The target is an RNA-binding S4 domain-containing protein from Actinomycetota.

Target sequence: MASDEGPTRIDSWIWSVRLTKTRSLAAAACRAGHVRVNGERVKPAHGVRNGDEVRLRHAGRERIVVVSRLVRKRVGAAIAAECFVDNSPPAPPREEVPVVGHRDRGTGRPTKRDRREIDQLRGGR

Starting minibinder: GESEDEINDRLDRRIGRQIARRVRQAEEENAGASEEERHRAISPVIQYFERRFDEEWARALAEAAQ

Backbone model:
Amino acid sequence: MASDEGPTRIDSWIWSVRLTKTRSLAAAACRAGHVRVNGERVKPAHGVRNGDEVRLRHAGRERIVVVSRLVRKRVGAAIAAECFVDNSPPAPPREEVPVVGHRDRGTGRPTKRDRREIDQLRGGR
Amino acid sequence: GESEDEINDRLDRRIGRQIARRVRQAEEENAGASEEERHRAISPVIQYFERRFDEEWARALAEAAQ
């Protein structure tokens, strides 16, 4: 059954499980070489399967997840959390502005409680 | 007011078209380049739109709370 309904695209899956806020950012990340599946850079249309390791560089951090369920529509945060095993390293500190090299305002998500409430309103990304 | 998901969908539709257009433009401008060079041309576009989306998101969320 896995191959008969057409492949689940990596860009669609990344967005569907809320690893990016928009579909276009997921596709763009693939095109920029910011997405690896099982160690290899992939095109946006790459077919993802259960058990694949997906590495995504997005919003100033790296996400490392193992696919546990394929979905084809953007799901709520609770369901999204069930779609992968999260092996990501912790988010980088906000004082990494020199690492990004410009007048960055720290585009990464703050870890403080008040920012957590805003993230909940955004569906946990 | 407008819900968080409704704000996300609205911004995704508007900003997503801009992202897609700019990525295609970068790819076309680098059509003869190596895959690595094309990737490098697209990365700044992503970084710009990641920041822009966050700024517009924060503004829209604040407006919805009024």

Every structure and binding outcome described here is predicted by computation, not measured.

Step 1 is D12L. In the binder's first helix, D12 rests against target T22 and forms a salt bridge with R23. In terms of binding the target, D12L presumably makes the binder far inferior to the starting design, which remains the running best. No reliable complex emerges, so the reason is an inference: this polar patch probably needs a hydrogen-bonding partner, which leucine cannot be.

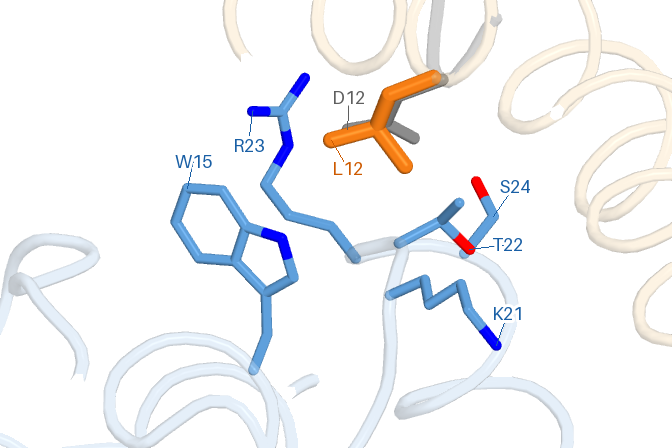
D12L overlaid on the earlier pose, with the old side chain gray, the new one orange, and target W15, K21, T22, R23 and S24 blue. Dashes in these pictures mark polar contacts in a single prediction; some don't hold up in repeat predictions, and the text doesn't count them.

Step 2 is S43T, in the second helix, where serine hydrogen-bonds to target H34. The mutation makes predicted binding stronger and is kept. Threonine retains the bond and also packs against H34, so its extra methyl group likely improves the fit. Binder H39 also gains contact with target R41, and binder E50 with target L25.

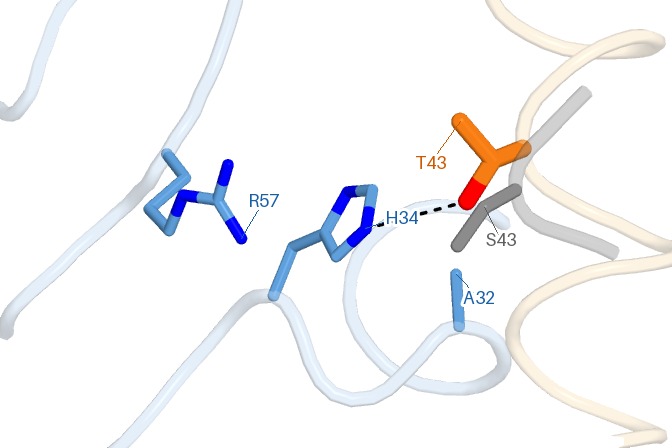
S43T beside target A32, H34 and R57.

Step 3 combines E27Q+T43Y+F53Q. Binder E27 pairs with target R31, T43 engages target H34, and F53 lies against target K21 and T22. In this binder, the trio is predicted to reduce binding sharply, and it is dropped. The variant cannot be placed with confidence. Lost charge, crowding by tyrosine or lost aromatic packing could each contribute.

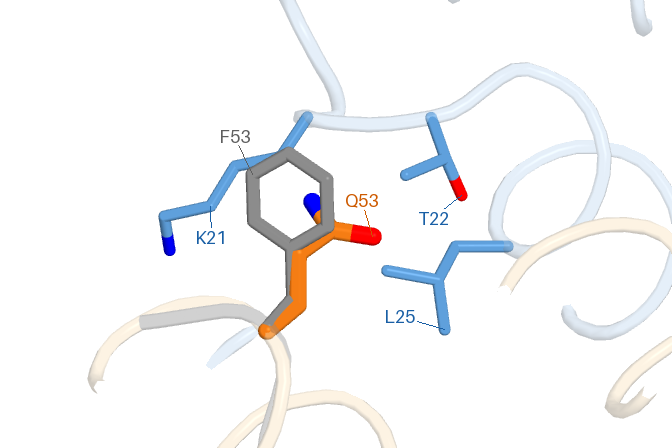
F53Q overlaid on the earlier pose, near target K21, T22 and L25.

Step 4 tries E35F on a second-helix glutamate that only grazes target R41. As a partner for the target, the mutant is presumably inferior to the running best. Phenylalanine does pack against R41, but perhaps that is a poor exchange for a negative charge near the arginine.

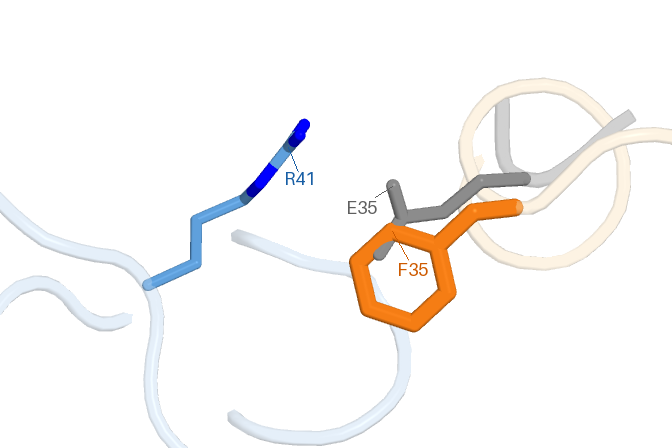
E35F next to target R41.

Step 5 is V23Q, replacing a first-helix valine that leans on target R31. It makes modelled binding weaker and is discarded. Glutamine touches target A28 and R31 and hydrogen-bonds to the A28 backbone, but the binder shifts and loses salt bridges to target R18, R31 and R41. Those losses seem to outweigh the new bond.

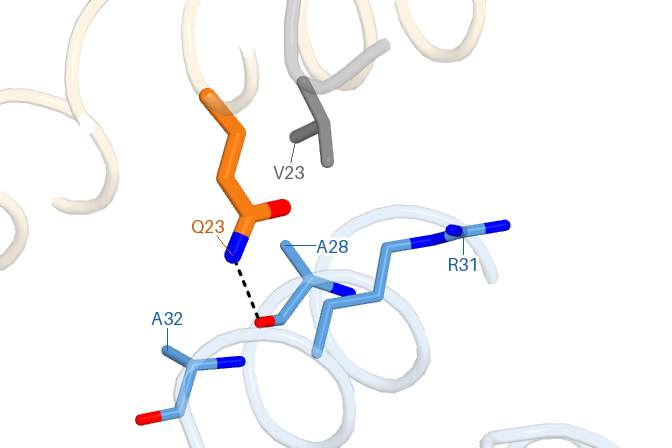
V23Q with target A28, R31 and A32.

Step 6 tests E27Q alone, at the first helix's salt bridge to target R31. The mutation reduces computed binding, so E27 stays. Glutamine is similar in size yet hardly contacts R31, suggesting that charge holds this pair together.

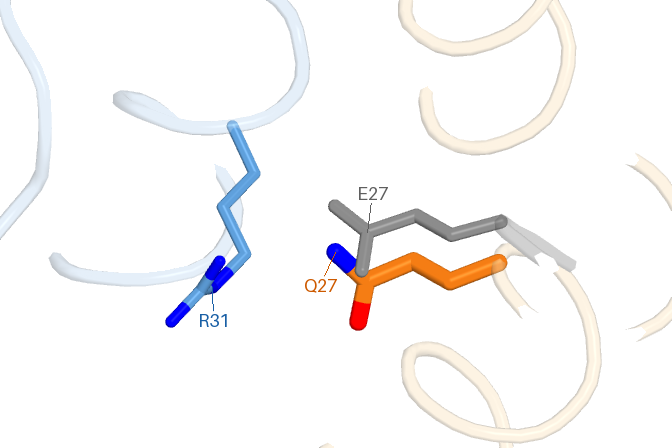
E27Q facing target R31.

Step 7 pairs A20D+E50D. In the first helix, A20 has no steady contact. In the second, E50 touches target L25 and H58 and hydrogen-bonds to H58 and the A59 backbone. The pair presumably makes the binder far superior to the running best, and both mutations carry forward. D20 hydrogen-bonds to target S24, while the shorter D50 keeps a bond to target H58 and forms a salt bridge with K21. Elsewhere, the bridge to target R18 disappears, and binder E35 replaces E36 opposite target R41. Either aspartate, or both, could explain the gain.

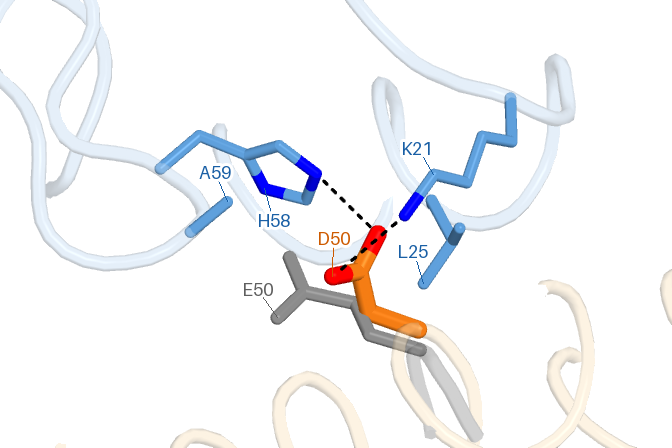
E50D near target K21, L25, H58 and A59, with the old binder overlaid on the new pose.

Step 8 is D20E+I42M+I46L. D20 bonds to target S24, while on the second helix I42 covers target R31 and A32 and I46 meets target A28. The set makes predicted binding much weaker and is rejected. In a shifted pose, M42 keeps only target A32, and L46 touches target A28 and A29. Both E20 and the binder's G16 backbone lack bonds to target S24, a plausible cause, though no single mutation can be blamed.

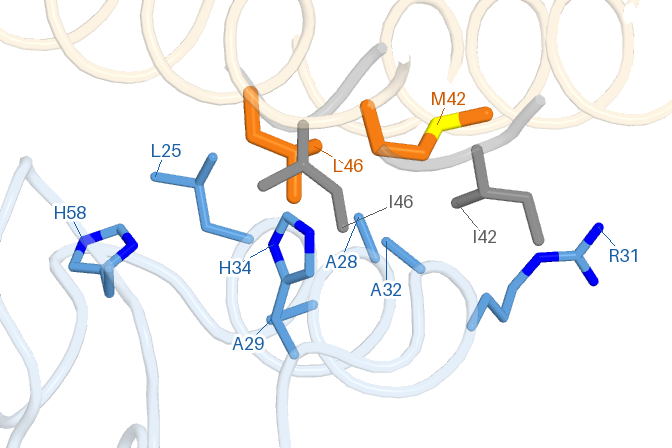
I46L and I42M among target residues including A28, A29, R31 and A32.

Step 9 is D12N. By now D12 lies against target W15 and T22 and hydrogen-bonds to the R23 backbone. In this binder, D12N is expected to boost binding, and it joins the running best. The pose moves, but asparagine makes the same contacts, so they do not explain the gain. Apparently a small polar group suffices here without a charge.

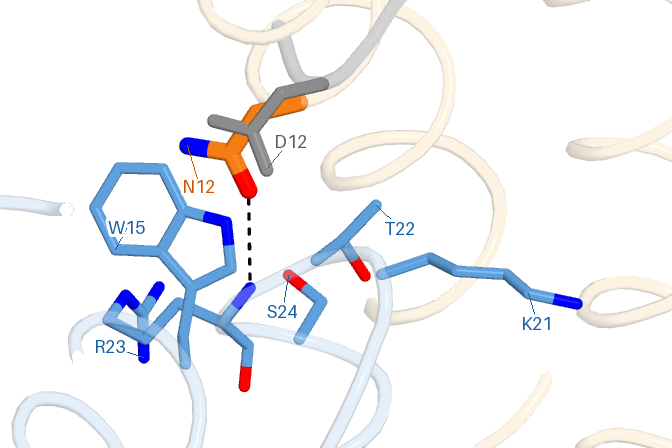
D12N with target W15, K21, T22, R23 and S24.

Step 10 tries I42V, where isoleucine now spans target A28, R31 and A32. For binding, I42V presumably leaves the binder about on par with the running best, and it is not adopted. The binder shifts, and valine holds A28 and A32 but not R31, so covering the alanines may be what matters most.

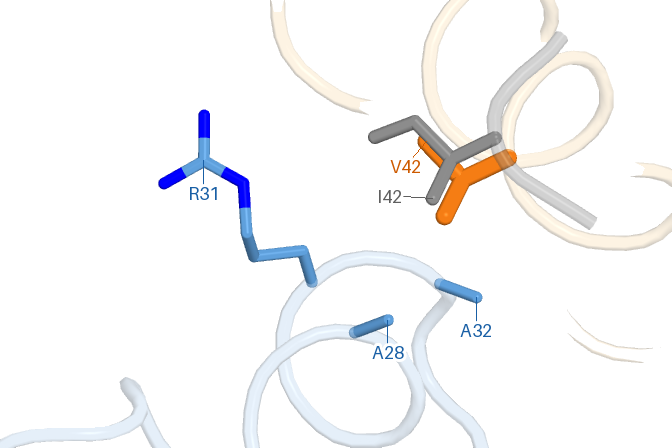
I42V against target A28, R31 and A32.

Step 11 is N12F+F53W. N12 contacts target W15, T22 and the R23 backbone, and F53 covers target K21 and T22. The pair makes computed binding far weaker and is set aside. No trustworthy pose is available, but the larger rings may overcrowd the loop around T22, and phenylalanine cannot supply asparagine's hydrogen bond.

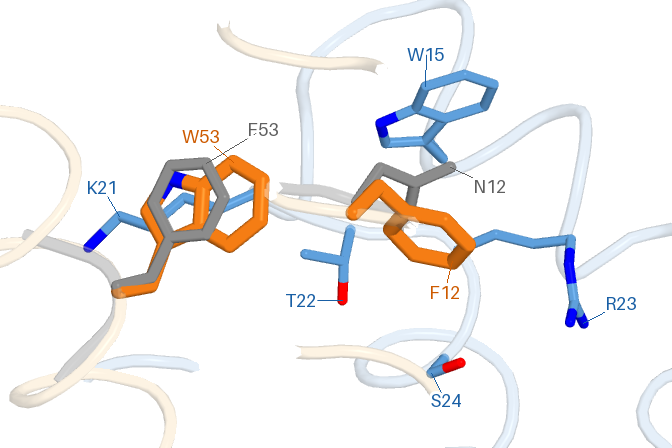
N12F and F53W overlaid on the earlier pose, near target W15, K21, T22 and R23.

Step 12 puts I42W at the isoleucine over target A28, R31 and A32. The mutation greatly reduces predicted binding, so I42 stays. Tryptophan still meets R31 and A32, but its bulk probably displaces the helix. Although new polar contacts form elsewhere, binder H39 loses its packing with target A32, as does T43 with target H34.

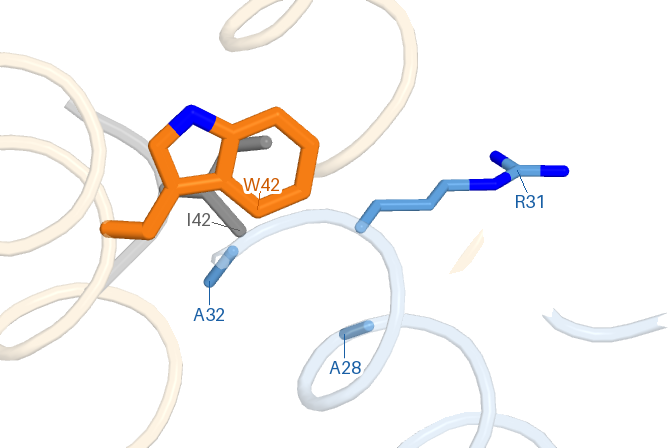
I42W against target A28, R31 and A32.

Step 13 makes H39G+D50I+E55R in the second helix. H39 touches target A32, D50 engages target K21 and H58, and E55 has no lasting partner. The result is presumably comparable to the running best in binding and is not retained. With the pose shifted, G39 scarcely reaches the target and R55 stays free, while I50 packs against target L25, H58 and A59. This nonpolar contact may offset the lost salt bridge and hydrogen bond.

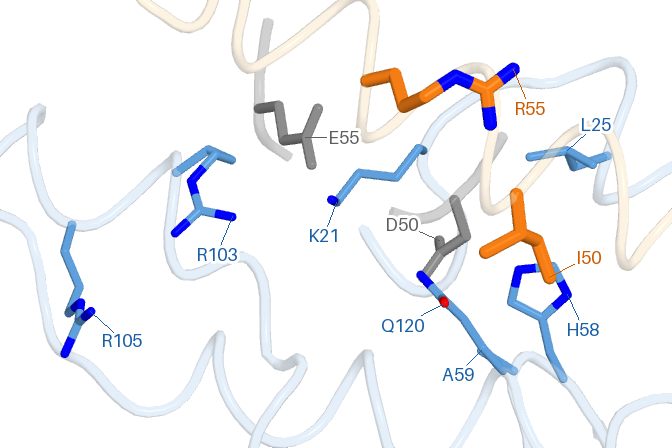
D50I and E55R with target residues including K21, L25, H58 and A59.

Step 14 is H39Y+I46W+D50Q, at the binder's contacts with target A32, with A28, and with K21 and H58, respectively. It makes modelled binding much weaker and is dropped. Both aromatics spread widely over the target, and Q50 keeps target H58 but loses K21. The binder shifts, breaking the bonds from its N12 and G16 to target R23 and S24. Added bulk on the second helix may be prying the first loose.

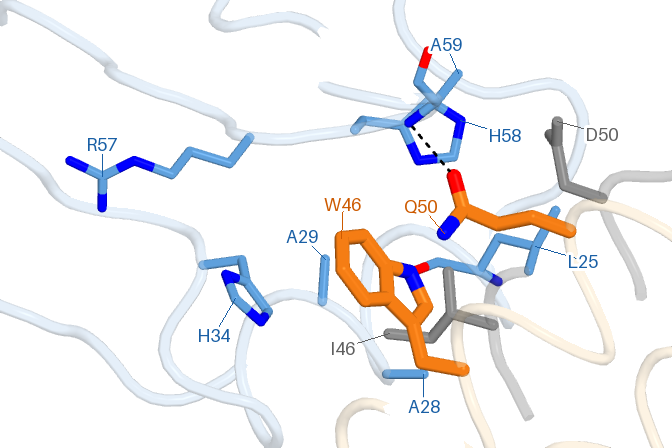
I46W and D50Q with target residues including L25, A28, H34 and H58.

Step 15 tries I19W, where a first-helix isoleucine sits against target S24 and L25. In this binder, I19W is predicted to reduce binding severely, so I19 stays. No dependable complex is found, possibly because the ring cannot fit where the proteins approach so closely.

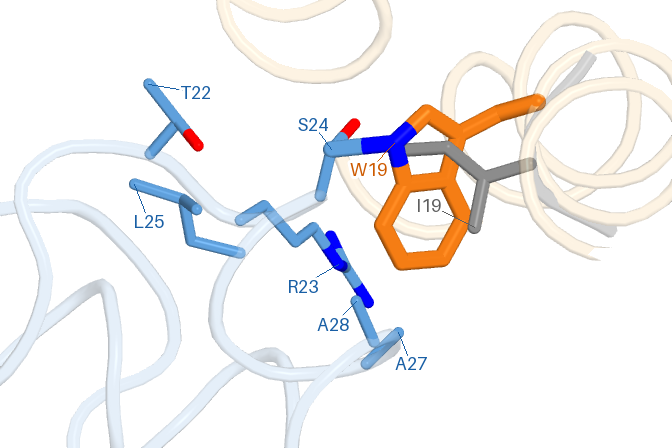
I19W overlaid on the earlier pose, near target residues including S24, L25 and A28.

Step 16 is N8Q+H39G+W57F. First-helix N8 hydrogen-bonds to the target's K21 backbone and to R74, which it also packs against. H39 touches target A32, and second-helix W57 has no steady contact. In terms of binding, the trio presumably makes the binder superior to the running best, and it is kept. The pose shifts, Q8 retains all but the bond to R74, G39 only brushes A32, and F57 remains unengaged. These contacts neither explain the gain nor single out a mutation.

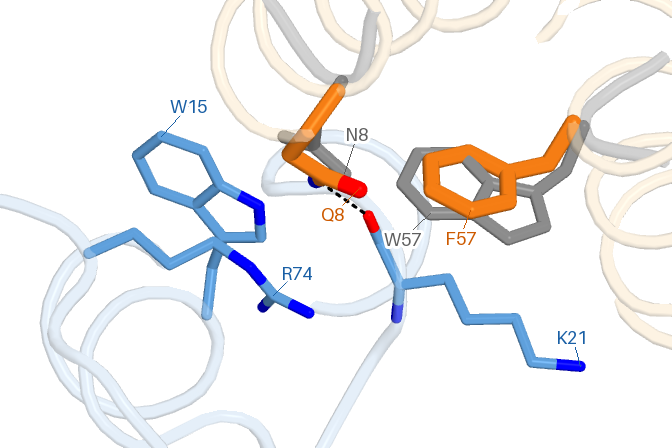
N8Q and W57F with target W15, K21 and R74, the old binder overlaid on the new pose.

The overall best design carries N8Q+D12N+A20D+H39G+S43T+E50D+W57F and is predicted to bind far better than the start, with a confidently modelled interface.

Final sequence: GESEDEIQDRLNRRIGRQIDRRVRQAEEENAGASEEERGRAITPVIQYFDRRFDEEFARALAEAAQ

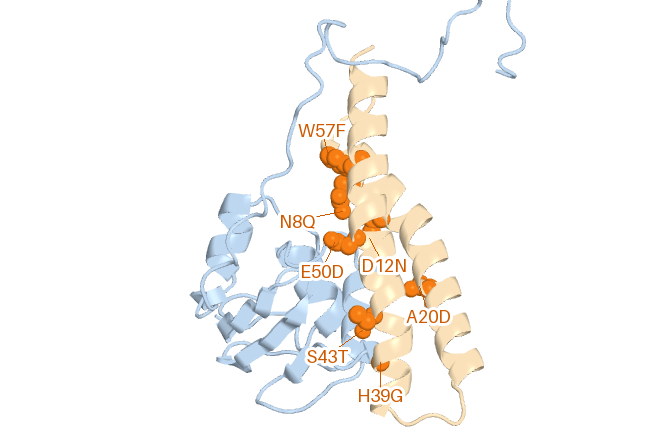
The final complex, with the target pale blue, the binder pale orange and side chains that differ from the start as orange spheres.

On the binder's first helix, the predictions favor a close, largely polar fit to target K21 through L25. Q8 and a small polar N12 bond to the target backbone, the G16 backbone and D20 bond to target S24, and I19 supplies aliphatic packing. On the second helix, they favor modest branched side chains at 42 and 46 over the target's A28 and A32 patch, threonine at 43 against target H34, and F53 over target K21 and T22.

Acidic residues suit the surrounding positive charges: binder E27 for target R31, E35 for target R41, and D50 and D54 for target K21, although position 50 may also accept isoleucine. The predictions argue against hydrophobic residues at 12, neutralizing 27, glutamine at 23, phenylalanine at 35, and tryptophan at 19, 42 and possibly 46. Extra contacts appear to be worth little when they displace those already in place.